Engineer: The target is regulatory protein zeste from Macrosiphum euphorbiae, and the binder is a nanobody.
Target sequence: MSCEKRKKSQSVTNDQKTAMVDFLNNHSDLLKGKHSATFTKHIAAKQWQELTDLLNSIPGPIKYWKAWRRVRTNKLKFILKRIFMIDEIGNDDI
Starting binder sequence: EVQLQASGGGLVQPGGSLRLSCAASGIISSIASMSWYRQAPGKQREVVATISNDGSTNYQDSVEGRFTISRDMAKNTVYLQMNSLKPEDTAVYFCNARGSRPPYKLYWGQGTQVTVSS

Backbone model:
Amino acid sequence: MSCEKRKKSQSVTNDQKTAMVDFLNNHSDLLKGKHSATFTKHIAAKQWQELTDLLNSIPGPIKYWKAWRRVRTNKLKFILKRIFMIDEIGNDDI
Amino acid sequence: EVQLQASGGGLVQPGGSLRLSCAASGIISSIASMSWYRQAPGKQREVVATISNDGSTNYQDSVEGRFTISRDMAKNTVYLQMNSLKPEDTAVYFCNARGSRPPYKLYWGQGTQVTVSS
Repeated sequence: MSCEKRKKSQSVTNDQKTAMVDFLNNHSDLLKGKHSATFTKHIAAKQWQELTDLLNSIPGPIKYWKAWRRVRTNKLKFILKRIFMIDEIGNDDI
Repeated sequence: EVQLQASGGGLVQPGGSLRLSCAASGIISSIASMSWYRQAPGKQREVVATISNDGSTNYQDSVEGRFTISRDMAKNTVYLQMNSLKPEDTAVYFCNARGSRPPYKLYWGQGTQVTVSS
């Protein structure tokens, strides 16, 4: 497979952003990034897979879970901090 | 609640074709899009193609030009036409529907095995 680069970037859509915000509103432990007895690394990984499947089912770019995590940090950081009244967005696993 | 029934998998030689079908029943008006995912052994599940209510489609780069997702509105059925199949396409294929409102629930059908082997 050749690595052909196309500069026509496909932006994350508003529907994808909205779905991410709504998902994280219902999975706040994923936002905080701290593992505990009830929010383990396996649970976090499962939730990232669920979110990734959801976002990739919405019209827009298709990304793997780490790229979607980057979108949370780069595109939605201020929105999420304001909505959830937090100072930091967690980045708790690989 | 939405129920999905997938069918059409099988064994095929490289370069061959298969057509997968996914029939949806239940509260169809709550669905915003339907998709095909696949999971090869030892790999994470990945989206292959999506068709939205407005008819727009989206494909994974590795299948674009070879696979076509389509919908029969009268039958509430989504199809995946898979042409020019390669051994790399071998996977269990899953039909999926996405709800249009929070919590944006995903509904999954049972998997159907596609095997591409000489």
The structures and the binding effects discussed here all come from computer models, and no experiment has tested them.

Engineer: I wonder if you could help me understand the effect of Leu106→Gln on how well the binder recognises the target.

Analyst: Recognition is predicted to suffer. Counting straight along the chain, binder Leu106 sits in CDR3, where it packs against target Asp53 and Leu54. With Gln there, the model gives no reliable placement, so no new contacts can be read. A likely reason is that a polar side chain is a poor substitute for a greasy one beside Leu54. Leu106 stays.

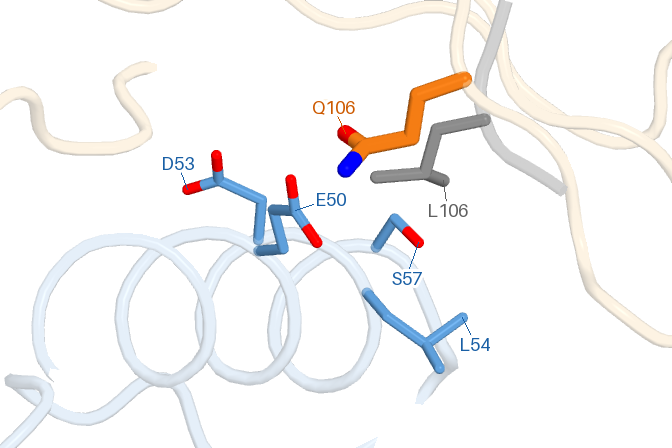
Close-up of Leu106→Gln, with the old side chain in gray, the new one in orange and target residues Glu50, Asp53, Leu54 and Ser57 in blue. The close-ups each come from a single predicted structure, whose polar contacts are dashed; the description keeps to bonds found in a majority of the models.

Engineer: What verdict would you give Tyr104→Asn for binding the target?

Analyst: Favourable; predicted binding goes up. Tyr104, also in CDR3, packs on target Ala19 and Leu54. Asn104 is smaller and polar, and makes only slight contact with Ala19, Asp22 and Leu54. The contacts therefore don't explain the gain; at most, they suggest that the aromatic ring isn't needed here. Asn104 is carried forward in the new incumbent.

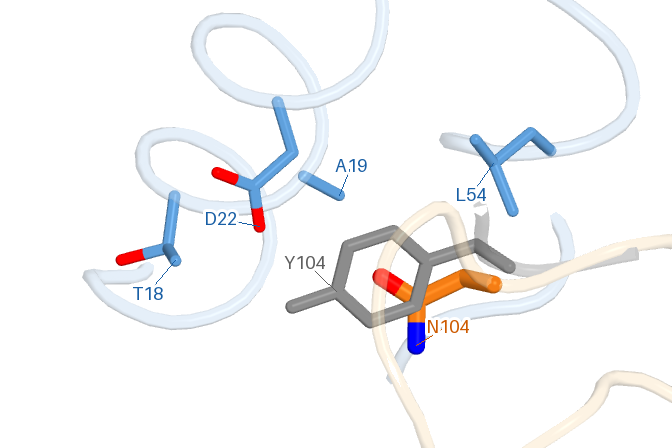
Close-up of Tyr104→Asn, with target residues Thr18, Ala19, Asp22 and Leu54.

Engineer: Would the mutant with Ser52→His, Arg98→Lys and Leu106→Gly together bind the target weaker than the incumbent, or stronger?

Analyst: Weaker, by a large margin, according to the prediction. In the incumbent, CDR2 Ser52 lightly touches target Pro59. CDR3 Arg98 packs on Leu54 and Ile58 and hydrogen-bonds to Ser57, while Leu106 covers Asp53 and Leu54. None of the three new side chains is placed with confidence. Glycine has no side chain to replace leucine's packing, which may contribute, but the three replacements can't be separated here. All are dropped.

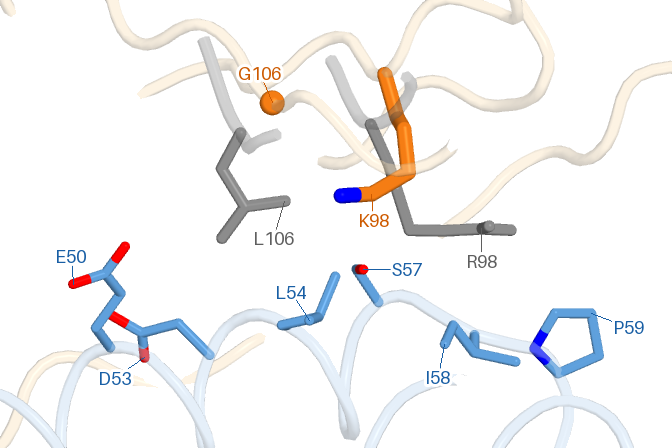
Close-up of Arg98→Lys and Leu106→Gly, laid onto the earlier design's pose, with target residues Glu50, Asp53, Leu54, Ser57, Ile58 and Pro59.

Engineer: Could you say whether after Arg98→Asp the binder attaches to the target better than before?

Analyst: No, it is predicted to attach far less well. Arg98 is a long, positively charged side chain lying over target Leu54 and Ile58, with a hydrogen bond to Ser57. Aspartate is short and negatively charged, and the model finds no dependable position for it. Probably it is too short to cover the same surface. Arg98 remains.

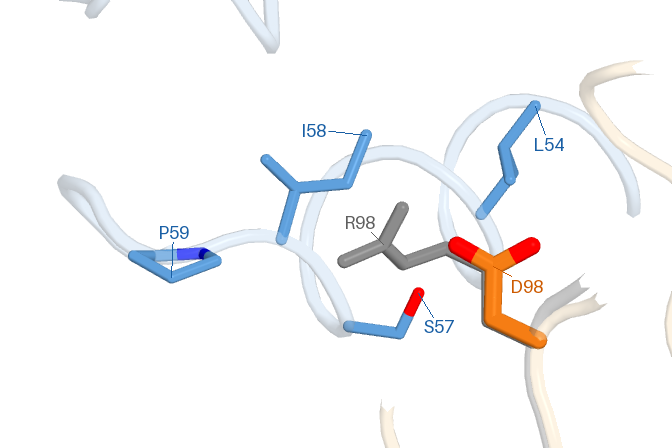
Close-up of Arg98→Asp, laid onto the earlier design's pose, with target residues Leu54, Ser57, Ile58 and Pro59.

Engineer: Can you tell me, is the mutant with Ser33→Gln, Thr50→Tyr and Arg98→Val better, worse, or the same as the incumbent for binding the target?

Analyst: Much worse, as predicted. CDR1 Ser33 uses its side chain to hydrogen-bond to the backbone of target Ser57. CDR2 Thr50 brushes Asn56 and Ser57, and Arg98 makes the contacts already described. The modelled interface becomes uncertain at all three positions. Valine can't offer arginine's hydrogen bond, which may be part of the problem, but the blame can't be divided. The incumbent is unchanged.

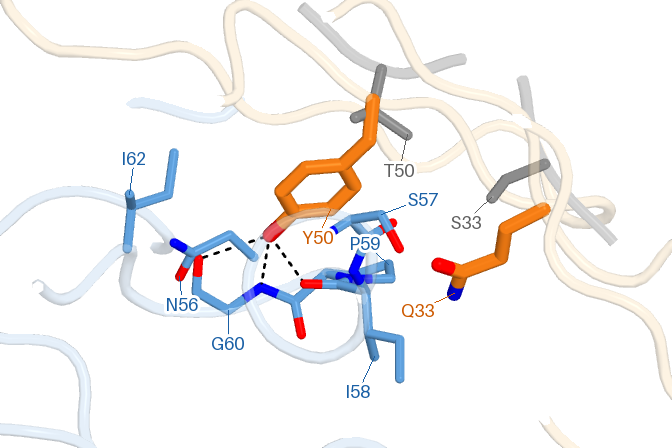
Close-up of Ser33→Gln and Thr50→Tyr, with target residues Asn56, Ser57, Ile58, Pro59, Gly60 and Ile62.

Engineer: I wonder how Thr50→Asn, Pro102→Thr and Leu106→Ile, made together, affect recognition of the target.

Analyst: Recognition is predicted to suffer badly. Before the change, Thr50 has its light contact with target Asn56 and Ser57, CDR3 Pro102 grazes Asp22, and Leu106 packs on Asp53 and Leu54. Afterwards, none of these positions has a trustworthy pose. Leu106 has the most contact to lose, but this mutant alone can't show which replacement does the harm. None is kept.

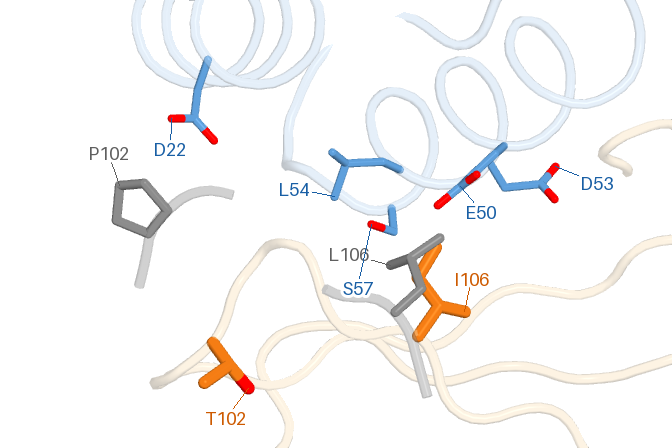
Close-up of Leu106→Ile and Pro102→Thr, with target residues Asp22, Glu50, Asp53, Leu54 and Ser57.

Engineer: What verdict would you give Ser33→Arg for binding the target?

Analyst: Strongly unfavourable; predicted binding drops a long way. Ser33 is small, and its hydroxyl reaches the backbone of target Ser57. Arginine is far larger and carries a charge, and the model can't settle it at the interface. The likeliest reading is that this spot has little room for such bulk. Ser33 stays.

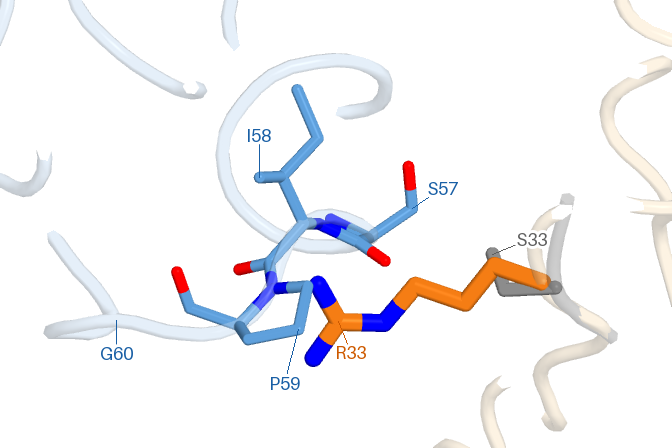
Close-up of Ser33→Arg, laid onto the earlier design's pose, with target residues Ser57, Ile58, Pro59 and Gly60.

Engineer: Would a mutant carrying Ser33→Pro, Ser52→Asn and Arg98→Lys bind the target weaker than the incumbent, or stronger?

Analyst: Much weaker, the prediction says. Proline has no hydroxyl, so it can't repeat Ser33's hydrogen bond to the target Ser57 backbone. That may matter, but Ser52, which lightly touches Pro59, and Arg98, which reaches Leu54, Ser57 and Ile58, change at the same time. No new contact is modelled with confidence, and the effects can't be told apart. The incumbent stands.

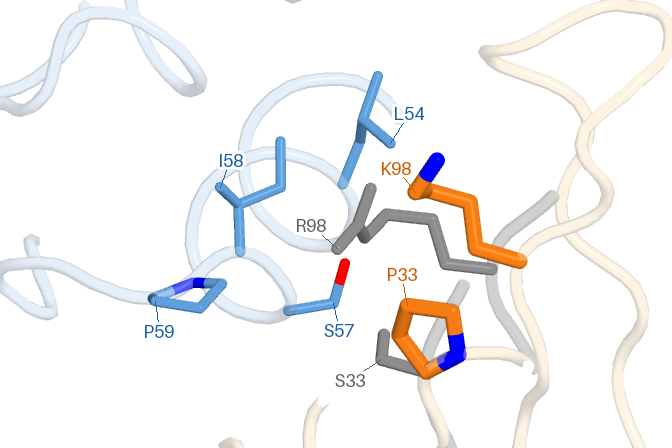
Close-up of Arg98→Lys and Ser33→Pro, laid onto the earlier design's pose, with target residues Leu54, Ser57, Ile58 and Pro59.

Engineer: Does the binder attach to the target better than before after Ser35→Lys, Asn58→Tyr and Leu106→Trp?

Analyst: No, far less well, by the model's estimate. CDR1 Ser35 lightly touches target Ser57, the side chain of CDR2 Asn58 hydrogen-bonds to the backbone of Gly60, and Leu106 packs on Asp53 and Leu54. All three replacements are larger, and none gets a reliable placement. Crowding is a plausible cause, though not one that can be pinned to a single position. All three are discarded.

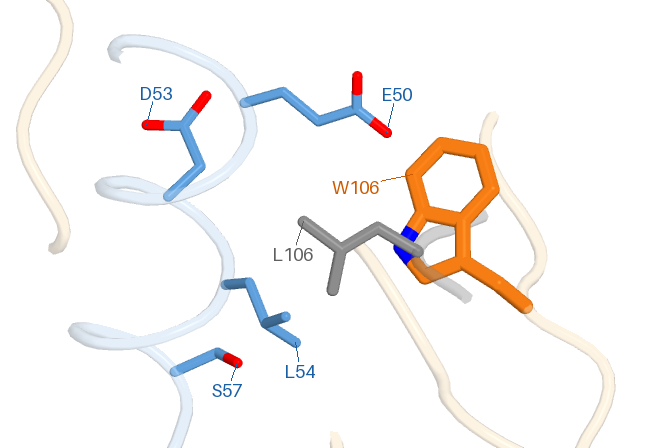
Close-up of Leu106→Trp, laid onto the earlier design's pose, with target residues Glu50, Asp53, Leu54 and Ser57.

Engineer: Is the Asn104→Trp mutant better, worse, or the same as the incumbent for binding the target?

Analyst: About the same, by prediction. Asn104 has only slight contact with the target, whereas Trp104 packs on Thr18, Ala19 and Asp22. The added aromatic packing brings no predicted gain, which suggests that contact at this position counts for little. With nothing won, Asn104 is retained.

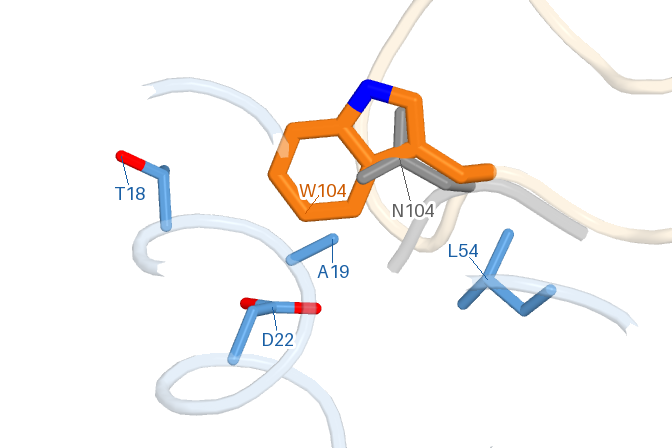
Close-up of Asn104→Trp, with target residues Thr18, Ala19, Asp22 and Leu54.

Engineer: Help me understand the effect of Leu106→Ile, on its own, on how well the binder recognises the target.

Analyst: Recognition is expected to suffer severely. Isoleucine is as greasy as leucine and similar in size, but it branches closer to the backbone. Even so, the model loses confidence in the packing on target Asp53 and Leu54. Side-chain shape, and not just greasiness, therefore seems to matter. This replacement is also enough by itself to account for a heavy loss in the earlier triple mutant that contained it. Leu106 stays.

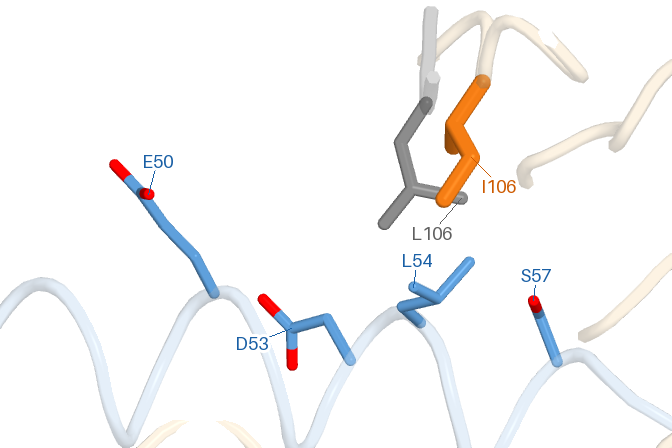
Close-up of Leu106→Ile, with target residues Glu50, Asp53, Leu54 and Ser57.

Engineer: What verdict would you give Pro102→Arg for binding the target?

Analyst: Highly favourable; predicted binding rises by a large margin. Pro102 merely grazes target Asp22. Arg102 forms a salt bridge with Asp22 and packs on Thr18. Pairing a positive charge with an acidic residue is the probable source of the gain, even though Arg98 loses its hydrogen bond to Ser57 in this model. Arg102 joins Asn104 in the new incumbent.

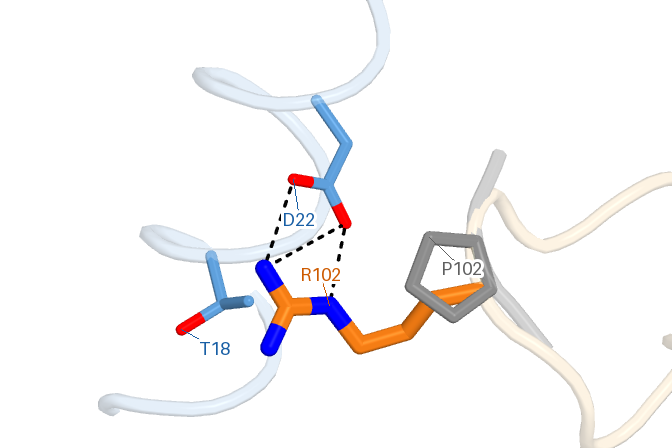
Close-up of Pro102→Arg, with target residues Thr18 and Asp22.

Engineer: Would the Arg98→Lys mutant bind the target weaker than the incumbent, or stronger?

Analyst: Far weaker, most likely. In the incumbent, Arg98 packs on target Leu54 and Ile58. Lysine keeps the positive charge, yet its pose can't be trusted. Charge alone thus appears insufficient, and arginine's larger, flatter end group may be what suits this surface. Arg98 is kept.

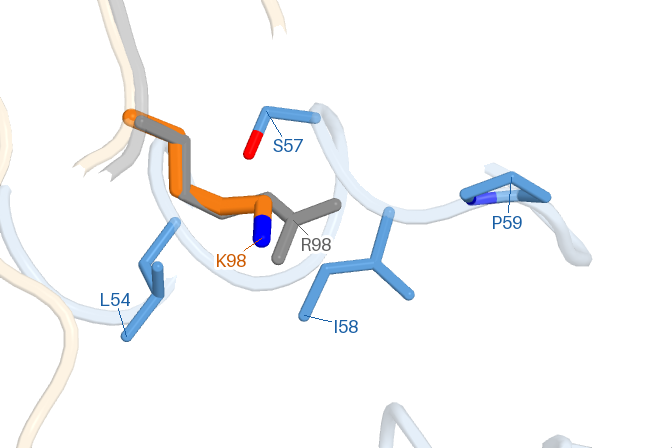
Close-up of Arg98→Lys, with target residues Leu54, Ser57, Ile58 and Pro59.

Engineer: After Pro103→Tyr, does the binder attach to the target better than before?

Analyst: No, less well, the model predicts. CDR3 Pro103 lightly touches target Asp22 and Asn26, and Tyr103 does no more than brush Asn26. Nearby, Asn104 gains packing on Leu54, but Arg102 loses both its salt bridge with Asp22 and its packing on Thr18. Losing that charge pair probably outweighs the gain. Pro103 remains.

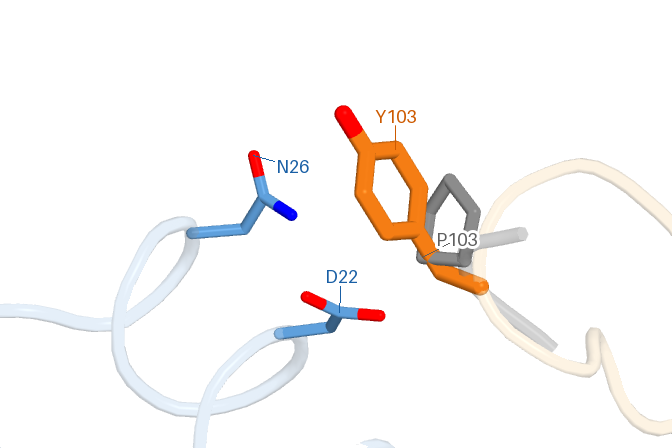
Close-up of Pro103→Tyr, with target residues Asp22 and Asn26.

Engineer: Is the Arg98→Tyr mutant better, worse, or the same as the incumbent for binding the target?

Analyst: Much worse, by prediction, despite a busy interface. Tyr98 packs on target Leu54, Ser57, Ile58 and Pro59, more residues than Arg98 does. Ser33, Tyr37 and Arg45 gain contacts too, while Arg102 loses its packing on Thr18 and Trp108 its packing on Asp53. Those losses may contribute, but the contacts don't really explain so large a drop. The incumbent is unchanged.

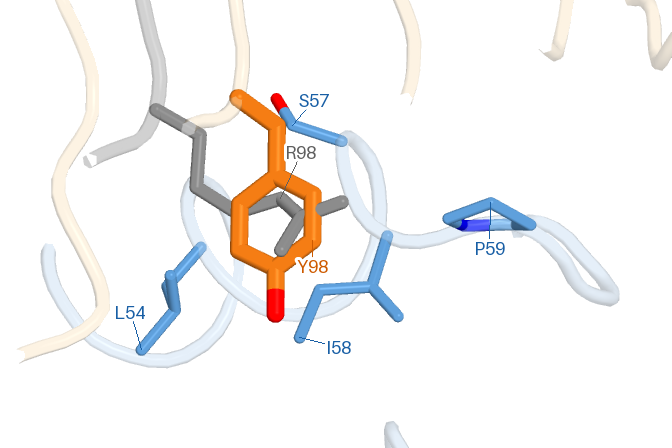
Close-up of Arg98→Tyr, with target residues Leu54, Ser57, Ile58 and Pro59.

Engineer: And how does Arg98→Phe affect recognition of the target?

Analyst: Recognition is again predicted to suffer greatly. Phe98 packs on the same four target residues, Leu54, Ser57, Ile58 and Pro59, and Ser33, Tyr37 and Thr50 pick up contacts. Arg102 loses its packing on Thr18. As with tyrosine, the contact list doesn't account for the size of the loss; it shows only that aromatic packing doesn't make up for the missing arginine. Arg98 stays.

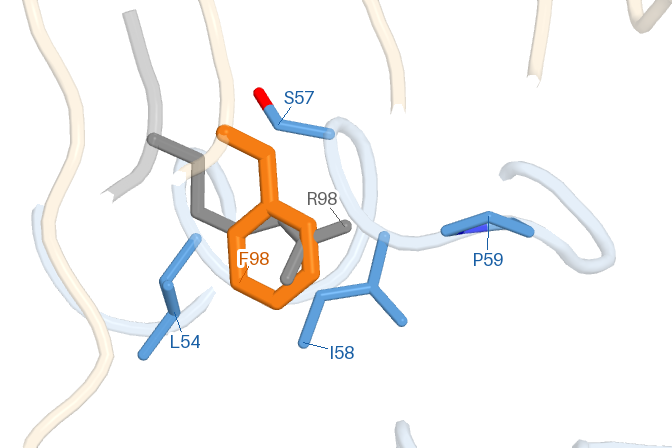
Close-up of Arg98→Phe, with target residues Leu54, Ser57, Ile58 and Pro59.

Engineer: What verdict would you give the combination of Ser35→Gly, Ser56→Gly and Asn104→Gln for binding the target?

Analyst: Favourable; predicted binding goes up. The replaced residues themselves do little: Gly35 gives up a light touch on target Ser57, CDR2 position 56 has no steady contact before or after, and Gln104 brushes Leu54 and Ile58 just as Asn104 does. The gains appear elsewhere. Tyr37 and Arg98 hydrogen-bond to Ser57, and the backbone of Arg45 hydrogen-bonds to Gln49. A slight resettling of the binder could explain this, but no single replacement can take the credit. All three are carried forward.

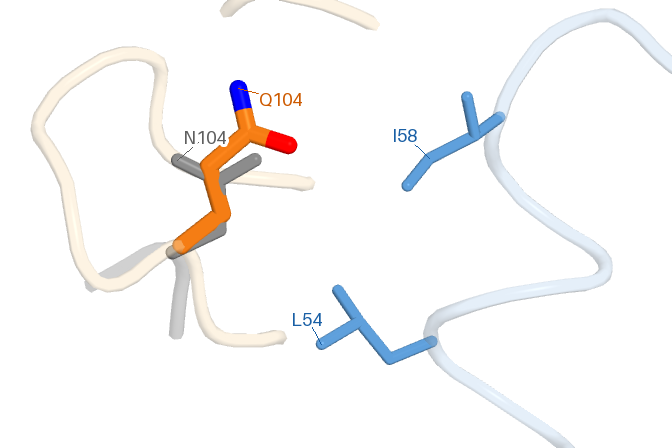
Close-up of Asn104→Gln, with target residues Leu54 and Ile58.

Engineer: Which design is the overall best, then?

Analyst: This last mutant, which is predicted to bind far better than the starting design. It carries Ser35→Gly, Ser56→Gly, Pro102→Arg and, at position 104, Gln in place of the original Tyr.
Final binder sequence: EVQLQASGGGLVQPGGSLRLSCAASGIISSIASMGWYRQAPGKQREVVATISNDGGTNYQDSVEGRFTISRDMAKNTVYLQMNSLKPEDTAVYFCNARGSRRPQKLYWGQGTQVTVSS

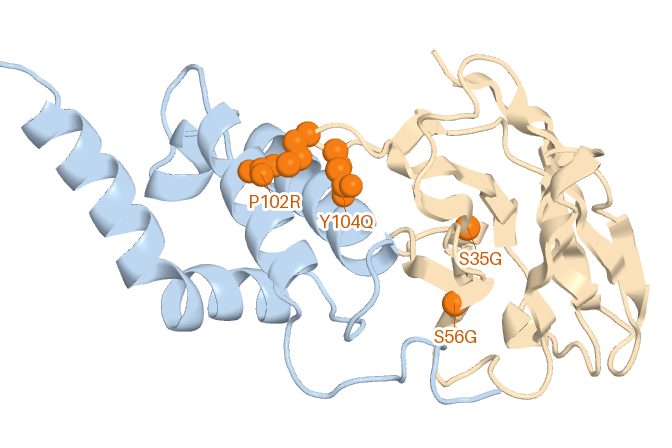
The whole final complex, with the target in pale blue, the binder in pale orange and the side chains that differ from the start as orange spheres.

Engineer: What does this target want from a binder?

Analyst: The predictions favor four things, most of them in CDR3. At position 98, keep arginine: Lys, Asp, Tyr and Phe each cost a great deal alone, so neither positive charge nor aromatic packing is enough. At 106, keep leucine over target Asp53 and Leu54, since both polar Gln and branched Ile do harm. At 102, place a positive charge to meet target Asp22, and avoid neighbouring changes that disturb it, as Pro103→Tyr does. At 33, keep the small serine that reaches the Ser57 backbone; arginine is strongly disfavored.

Position 104 is more forgiving: Asn is predicted to beat Tyr and roughly equal Trp, while Gln has been tried only alongside other replacements. The evidence at 35, 50, 52, 56 and 58 also comes only from combinations, so any preference there remains open.